Biochemist: The target is gamma-glutamylcyclotransferase from Oceanospirillales: MAKQHWIFGYGSLICADSRSRTGVTGEALAVEVDGLERSWNVALADADLSVVGIRQRQGQQAGGMLFPVEEDQLPLFDAREKEYLRVELASQNIKSLGNEALPEGHFWVYLPPEQTSPHPIAQSYLDVILHGCLQEGEAFARHFLKFTHDWKERLDDRQQPLYPRALKPQQQEQWLPKIDSLLTQLRS

The starting design is a 67-residue minibinder: MTDEEIMALTDALLEAAEAMEDAGASHAEIRRFFRRYQRFFRRYYDFIRRYSQKLAWWYLAYMYGIF

Predicted structure:
Amino acid sequence: MAKQHWIFGYGSLICADSRSRTGVTGEALAVEVDGLERSWNVALADADLSVVGIRQRQGQQAGGMLFPVEEDQLPLFDAREKEYLRVELASQNIKSLGNEALPEGHFWVYLPPEQTSPHPIAQSYLDVILHGCLQEGEAFARHFLKFTHDWKERLDDRQQPLYPRALKPQQQEQWLPKIDSLLTQLRS
Amino acid sequence: MTDEEIMALTDALLEAAEAMEDAGASHAEIRRFFRRYQRFFRRYYDFIRRYSQKLAWWYLAYMYGIF
């Protein structure tokens, strides 16, 4: 029997809409992975913006969404993450943040190339990620904020969003007050 | 291409991509759309990104996974 494949989403893949636009996926689980560090370290080439990345770092942890994909859907995610390296995670480093037991299978993460970025964060991009976190719960959103490193200034593009999958106006009306409340927890 | 032609094609591509996204098009569908114009983006990228930072991000996101 073929083993189930799982992908750990730590940025835009936290969002169910983003996953469903890439391929067919099953229900996601909130997890924390030991030995990973999320950071605003990935430069969006020539656009002067930073996006989230992740890297292996002993002693650190990152929360995200672990979602199942059928083997025939993996190429769609590999194609989406063309510049990234797909790396297998050891199951002993993964723990559920809910009450569910960790499923069996192969667990994957997409690692960007090692880099740093000095550029600001597009607010429309951060809004989407935090909206995705809030669908899991406020505690999960706060965990994302606490365990993401190298925060930068934010470029307020909410009126004309730069991010392709930015929240639509009705979603902004509904969710930006809560997102802004969460963002007051950041010291910078 | 003239600057005016580059700007016009840039505007048209962004409008088409936005329409596809609004209709719920998959990542692969939008990537396939951008792939048809890959030579345009590679040749005129510096102009395109200065003229439309938004289209530049859309292209990078769907072609190279920079989300």
């Amino acid at each position: 029997m073929a083993k189930q494949h799982w992908i750990f989403g730590y940025g835009s893949l936290i969002c169910a809409d983003s996953r469903s636009r890439t391929g067919v996926t099953g229900e996601a689980l909130a997890v924390e992975v030991d030995g990973l560090e999320r950071s605003w370290n990935v430069a969006l080439a020539d656009a002067d913006l930073s996006v989230v990345g992740i890297r292996q770092r002993q002693g650190q942890q990152a929360g995200g969404m672990l979602f199942p994909v059928e083997e025939d859907q993996l190429p769609l995610f590999d194609a989406r993450e063309k510049e990234y390296l797909r790396v297998e995670l050891a199951s002993q480093n993964i723990k559920s943040l809910g009450n569910e037991a960790l499923p069996e299978g192969h667990f994957w993460v997409y690692l960007p190339p090692e880099q740093t970025s000095p550029h600001p964060i597009a607010q429309s991009y951060l809004d989407v990620i935090l909206h995705g976190c809030l669908q899991e719960g406020e505690a999960f959103a706060r965990h994302f904020l606490k365990f993401t490193h190298d925060w930068k200034e934010r470029l307020d593009d909410r009126q004309q969003p730069l991010y392709p999958r930015a929240l639509k106006p009705q979603q902004q009306e509904q969710w930006l007050p809560k997102i802004d409340s969460l963002l007051t927890q950041l010291r910078s | 291409m003239t600057d005016e032609e580059i700007m016009a094609l840039t505007d048209a591509l962004l409008e088409a991509a936005e329409a596809m996204e609004d209709a719920g098009a998959s990542h692969a569908e939008i990537r396939r759309f951008f792939r048809r114009y890959q030579r345009f983006f590679r040749r005129y990228y510096d102009f395109i990104r200065r003229y439309s930072q938004k289209l530049a991000w859309w292209y990078l996101a769907y072609m190279y996974g920079i989300f």

Where do they meet?

Structural biologist: The binder's third helix and tail cover a largely nonpolar patch that includes target L44, L49, V51, Y125, L162, Y163 and P164. Its first two helices reach charged target residues, among them R21, D46, R80 and R165. These structures, and every shift in binding, are predictions rather than measurements.

Biochemist: With E21F and Y62E together, would the binder hold the target more firmly?

Structural biologist: No, about as firmly as before, by prediction. In helix 1, F21 replaces salt bridges to target R21 and R165 with packing against them, while in helix 3, E62 loses the tyrosine's contact with target P164. The effects could be small or could cancel. The start remains the running best.

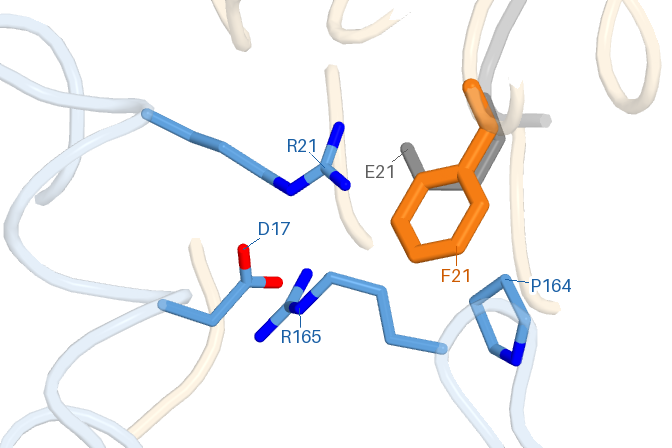
E21F beside target R21 and R165, with the old side chain gray, the new one orange and target residues blue. Only one of the repeated predictions is pictured each time, with dashes for its possible hydrogen bonds; the text counts only contacts that most of the models share.

Biochemist: Is the binder worse after H27Y than the running best?

Structural biologist: No, it is predicted to bind about the same. Either ring at this helix 2 position rests against target R80, and the backbone hydrogen bond to target R21 persists. Histidine stays.

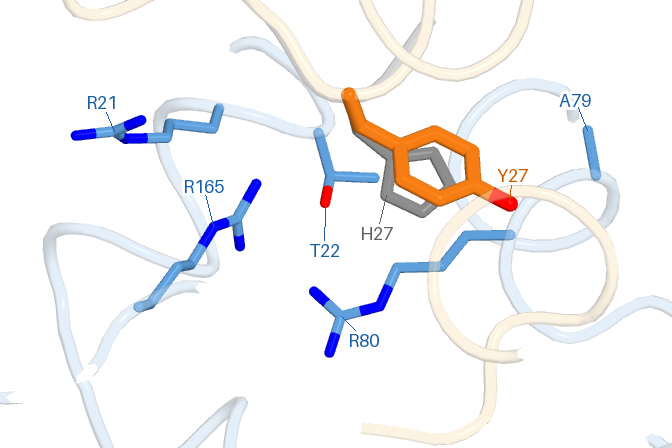
H27Y near target R21, T22 and R80.

Biochemist: What happens to binding with R31Q?

Structural biologist: Modelled binding probably stays level. Glutamine removes a positive charge from helix 2 near target K82, but only grazes target A79. That repulsion apparently costs little, and arginine stays.

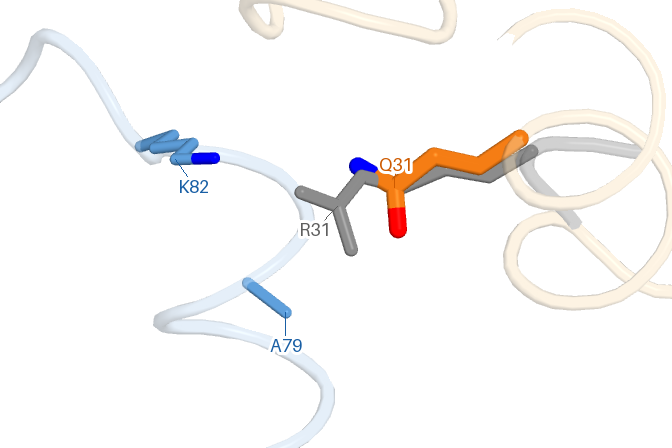
R31Q with target A79 and K82.

Biochemist: Is K54I positive, negative or null for affinity?

Structural biologist: Null, most likely, as computed. In helix 3, isoleucine still leans on target L162 but loses lysine's hydrogen bond to the backbone of target P161, suggesting that bond is dispensable. The change is not kept.

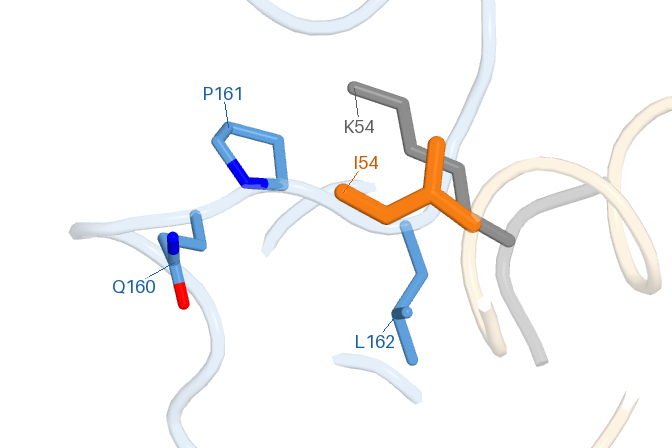
K54I beside target Q160, P161 and L162.

Biochemist: Does W57F weaken or strengthen the association?

Structural biologist: It strengthens it, in the prediction. This helix 3 residue sits in the nonpolar patch. Phenylalanine keeps target L44, L49, L162 and Y163 while giving up A122, Y125 and P164, and binder W58 gains a hydrogen bond to the backbone of target L162. The smaller ring may let the helix settle better. This candidate becomes the running best.

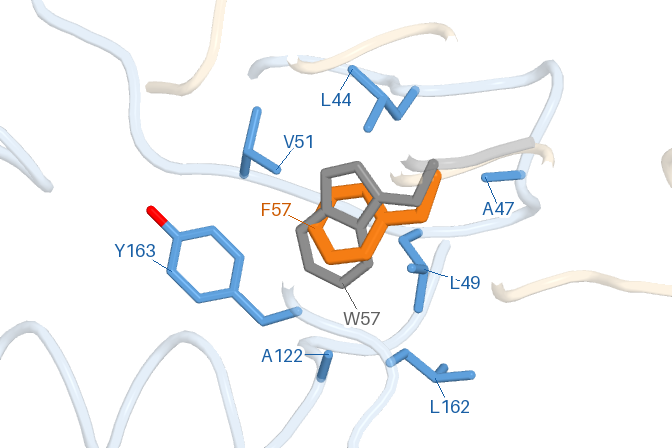
W57F among target L44, L49, L162 and Y163.

Biochemist: Would K54W give a firmer hold?

Structural biologist: No, the predicted hold is far weaker. Lysine touches target L162 and bonds to the P161 backbone, but the tryptophan candidate cannot be placed reliably, so its contacts are unknown. Since isoleucine is tolerated in the earlier background, the ring's bulk is a plausible cause. Lysine stays.

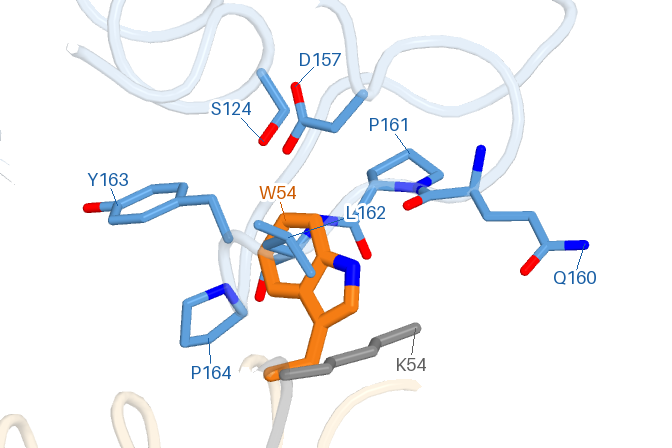
K54W laid onto the earlier design's pose, near target Q160, P161 and L162.

Biochemist: Does F67P leave the binder worse than the running best?

Structural biologist: No, it is expected to bind better. At the tail's tip, phenylalanine lies against target L44, V51 and Y125. Proline instead meets target Y10 and Y84, and the tail's backbone gains hydrogen bonding to target S12. Proline restricts the backbone, which may favor that arrangement. F67P is carried forward with W57F.

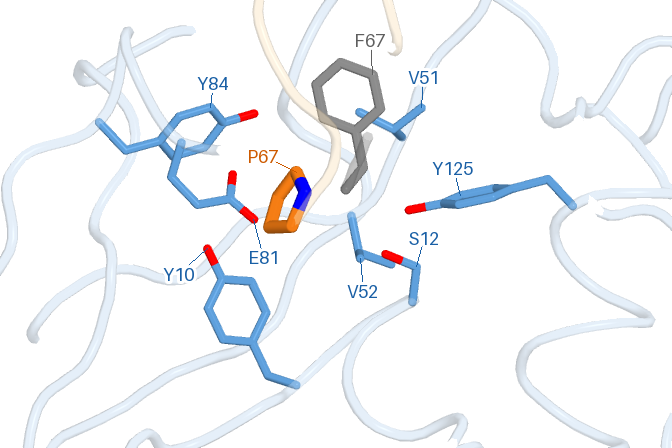
F67P with target Y10, S12, Y84 and Y125.

Biochemist: What happens when the binder carries both F41I and I66N?

Structural biologist: Computed binding probably improves, and by a lot. Binder position 41, in helix 2, has no lasting target contact either way. In the tail, N66 trades isoleucine's packing against target V51 and Y125 for contact with R80, a side-chain hydrogen bond to Y163 and an added backbone bond to E81. Binder F57 now reaches target V51 and Y125, and binder Y64 pairs backbones with target K82. An amide seems suited to this polar spot, but neither change is tested alone, so the credit belongs to the pair. Both join the running best.

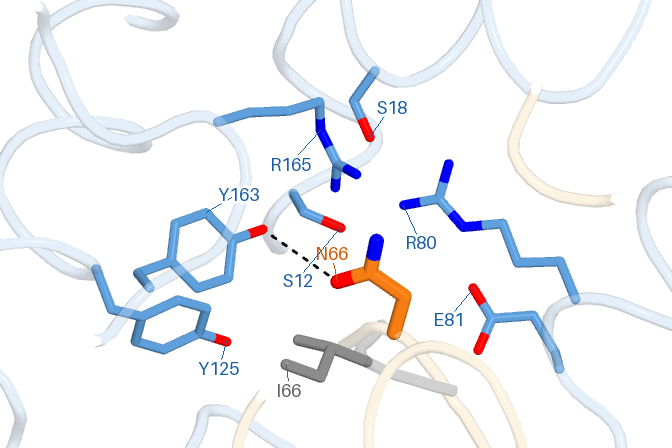
I66N among target S12, R80, E81 and Y163.

Biochemist: How would you rate P67F for affinity?

Structural biologist: Most likely negative, with a large predicted loss. Proline here touches target V51. Phenylalanine adds target L44 and Y125, but binder F57 loses Y125 and binder Y64 loses its backbone bond to target K82. The ring may gain its contacts at its neighbors' expense. Proline stays.

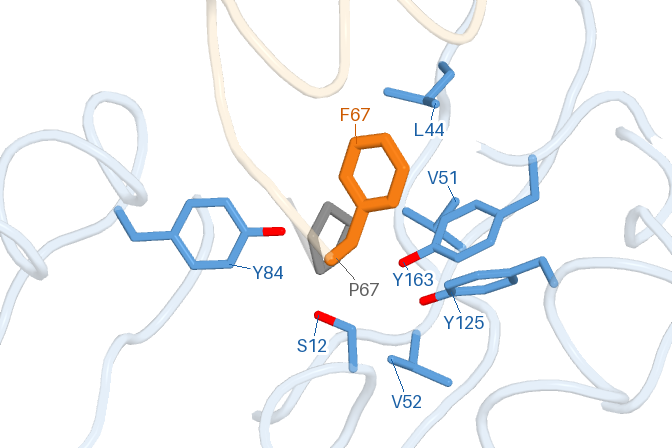
P67F near target S12, L44, V51 and Y125.

Biochemist: Does A61S strengthen or weaken the association?

Structural biologist: Neither, as modelled. This helix 3 alanine only brushes target R80, and serine finds no steady partner on the target for its hydroxyl. The running best is unchanged.

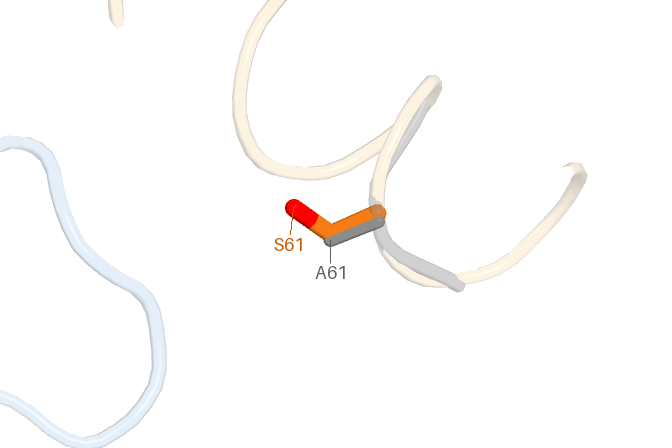
A61S, with no target residue close enough to be drawn.

Biochemist: With F57Y, would the binder grip more firmly?

Structural biologist: No, less firmly, by prediction. Tyrosine retains target L44, L49, L162 and Y163 but loses V51 and Y125. Its hydroxyl may be awkward to accommodate in such nonpolar surroundings, shifting the ring. Phenylalanine stays.

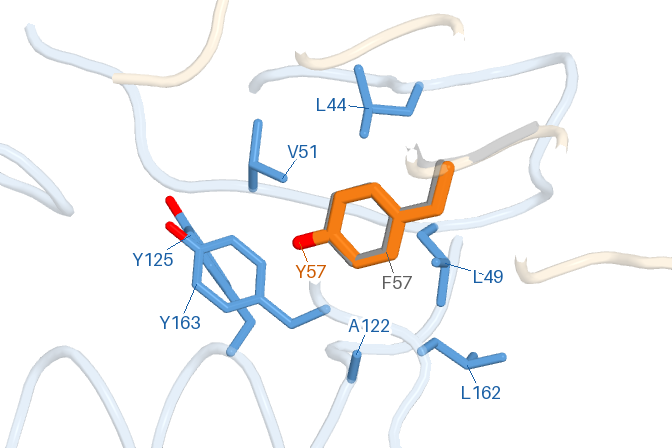
F57Y among target L44, L49, V51 and Y125.

Biochemist: Is the Q53S candidate worse than the running best?

Structural biologist: Yes, it is predicted to bind far worse. Glutamine reaches from helix 3 to hydrogen-bond with the backbone of target A47. Serine still touches target L162 but appears too short for that bond. Binder F57 also loses target V51 and Y125, and binder Y64 loses target K82, so glutamine may help position the whole helix. It is retained.

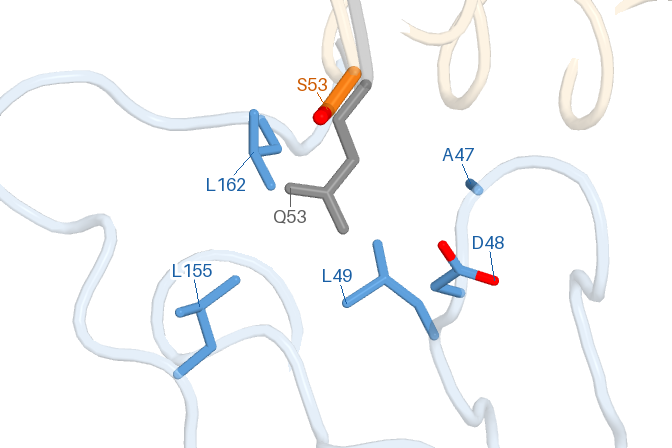
Q53S beside target A47, D48 and L162.

Biochemist: What does F57W do to binding in this background?

Structural biologist: Computed binding probably deteriorates, and sharply. Tryptophan keeps all of phenylalanine's partners and adds target A122, so the contacts alone do not explain the loss. Crowding is possible, since tyrosine is also larger than phenylalanine and also fares worse. F57 stays.

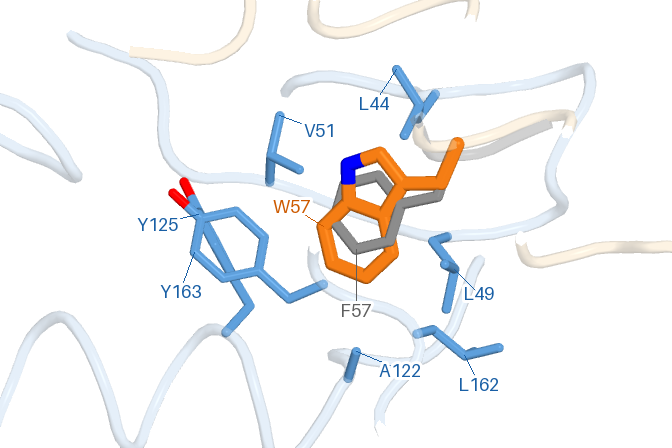
F57W among target L44, V51, A122 and Y163.

Biochemist: Would you call G65I positive, negative or null for affinity?

Structural biologist: Strongly negative, most likely, in the prediction. Glycine, just past helix 3, makes only glancing contact with target R80, E81 and Y84. Isoleucine presses against target L44, E83 and Y84, but binder Y64 loses its bond to target K82 and binder F57 loses target Y125. A branched residue may hinder a turn that glycine makes easily. The change is dropped.

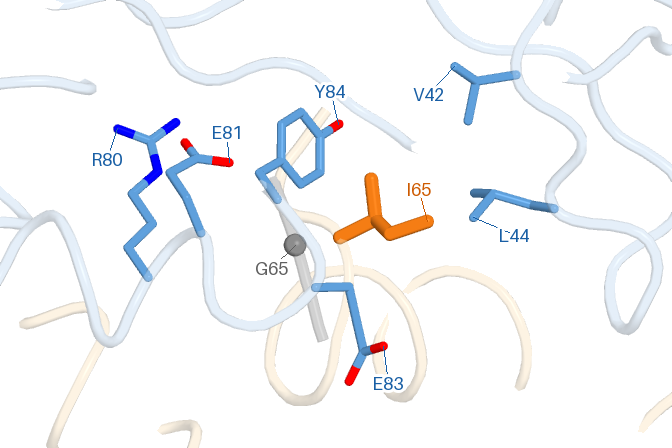
G65I near target L44, E83 and Y84.

Biochemist: Do R49D and N66E together weaken or strengthen the association?

Structural biologist: They weaken it, as modelled. In helix 2, D49 loses arginine's hydrogen bond to the backbone of target D46 and puts a negative charge near target D46 and D48. In the tail, E66 gains salt bridges to target R80 and R165 but loses the backbone bond to S12. Repulsion may outweigh the new attractions, though the two changes cannot be judged separately. Neither is kept.

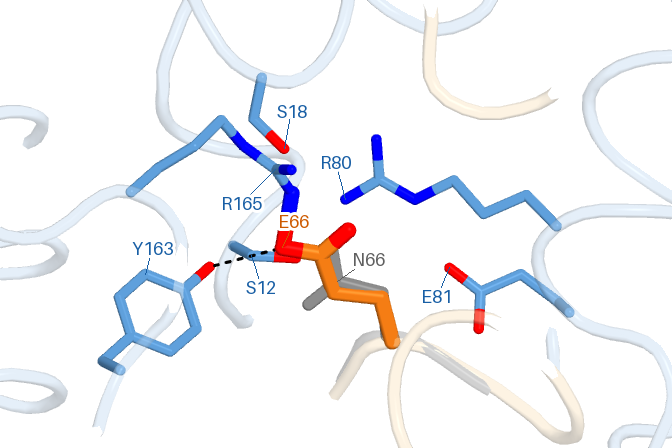
N66E with target S12, R80, Y163 and R165.

Biochemist: Is the binder worse off with R31K?

Structural biologist: No, it is expected to bind about the same. Arginine rests against target A79, whereas lysine hydrogen-bonds to that residue's backbone. As with glutamine, the position seems tolerant, and arginine stays.

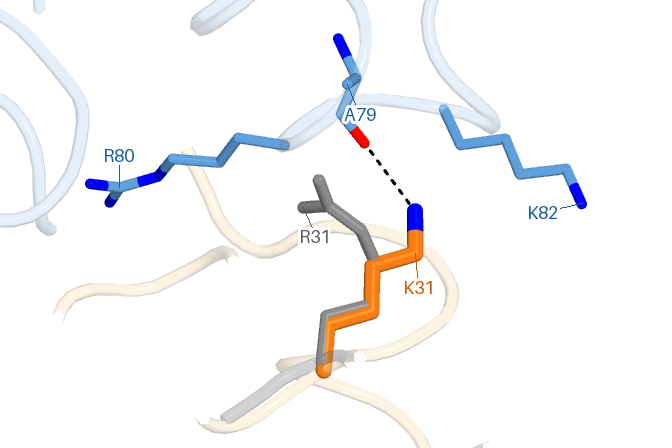
R31K beside target A79, R80 and K82.

Biochemist: Which candidate is best overall?

Structural biologist: The one carrying F41I, W57F, I66N and F67P. It has a confidently modelled interface and is predicted to bind far better than the start.

Its sequence is: MTDEEIMALTDALLEAAEAMEDAGASHAEIRRFFRRYQRFIRRYYDFIRRYSQKLAFWYLAYMYGNP

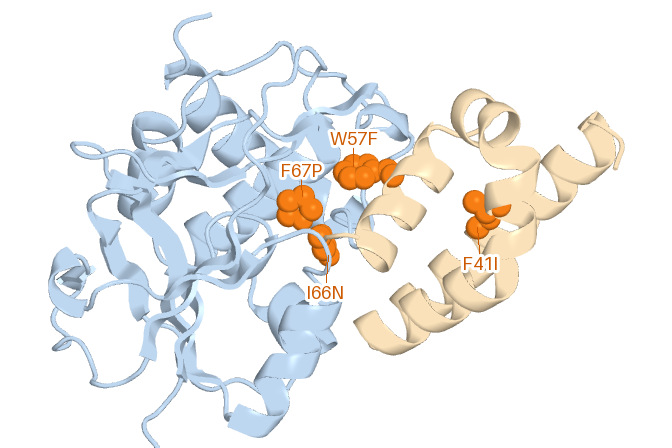
The whole final complex, with the target pale blue, the binder pale orange and side chains that differ from the start as orange spheres.

Biochemist: So what does this target want from a binder?

Structural biologist: The predictions favor phenylalanine at binder position 57, seated among target L44, L49, V51, Y125, L162 and Y163, with binder W58 and L60 packing nearby. Beside that core, they favor polar side chains long enough to reach the target's backbone: Q53 to target A47 and, less certainly, R49 to target D46.

In the tail, they favor glycine at 65, proline at 67 and asparagine at 66, whose gain comes paired with I41. That stretch, with binder Y64, offers backbone hydrogen bonds to target S12 and R80 through E83. Binder positions 27, 31 and 61 tolerate the substitutions tried.

The predictions argue against larger rings at 57, tryptophan at 54, a short side chain at 53, bulky hydrophobic residues at 65 or 67, and possibly an acid facing target D46 and D48. Extra contacts from a single side chain are a poor guide here, and what seems to matter is that the core ring and the tail's backbone fit at the same time.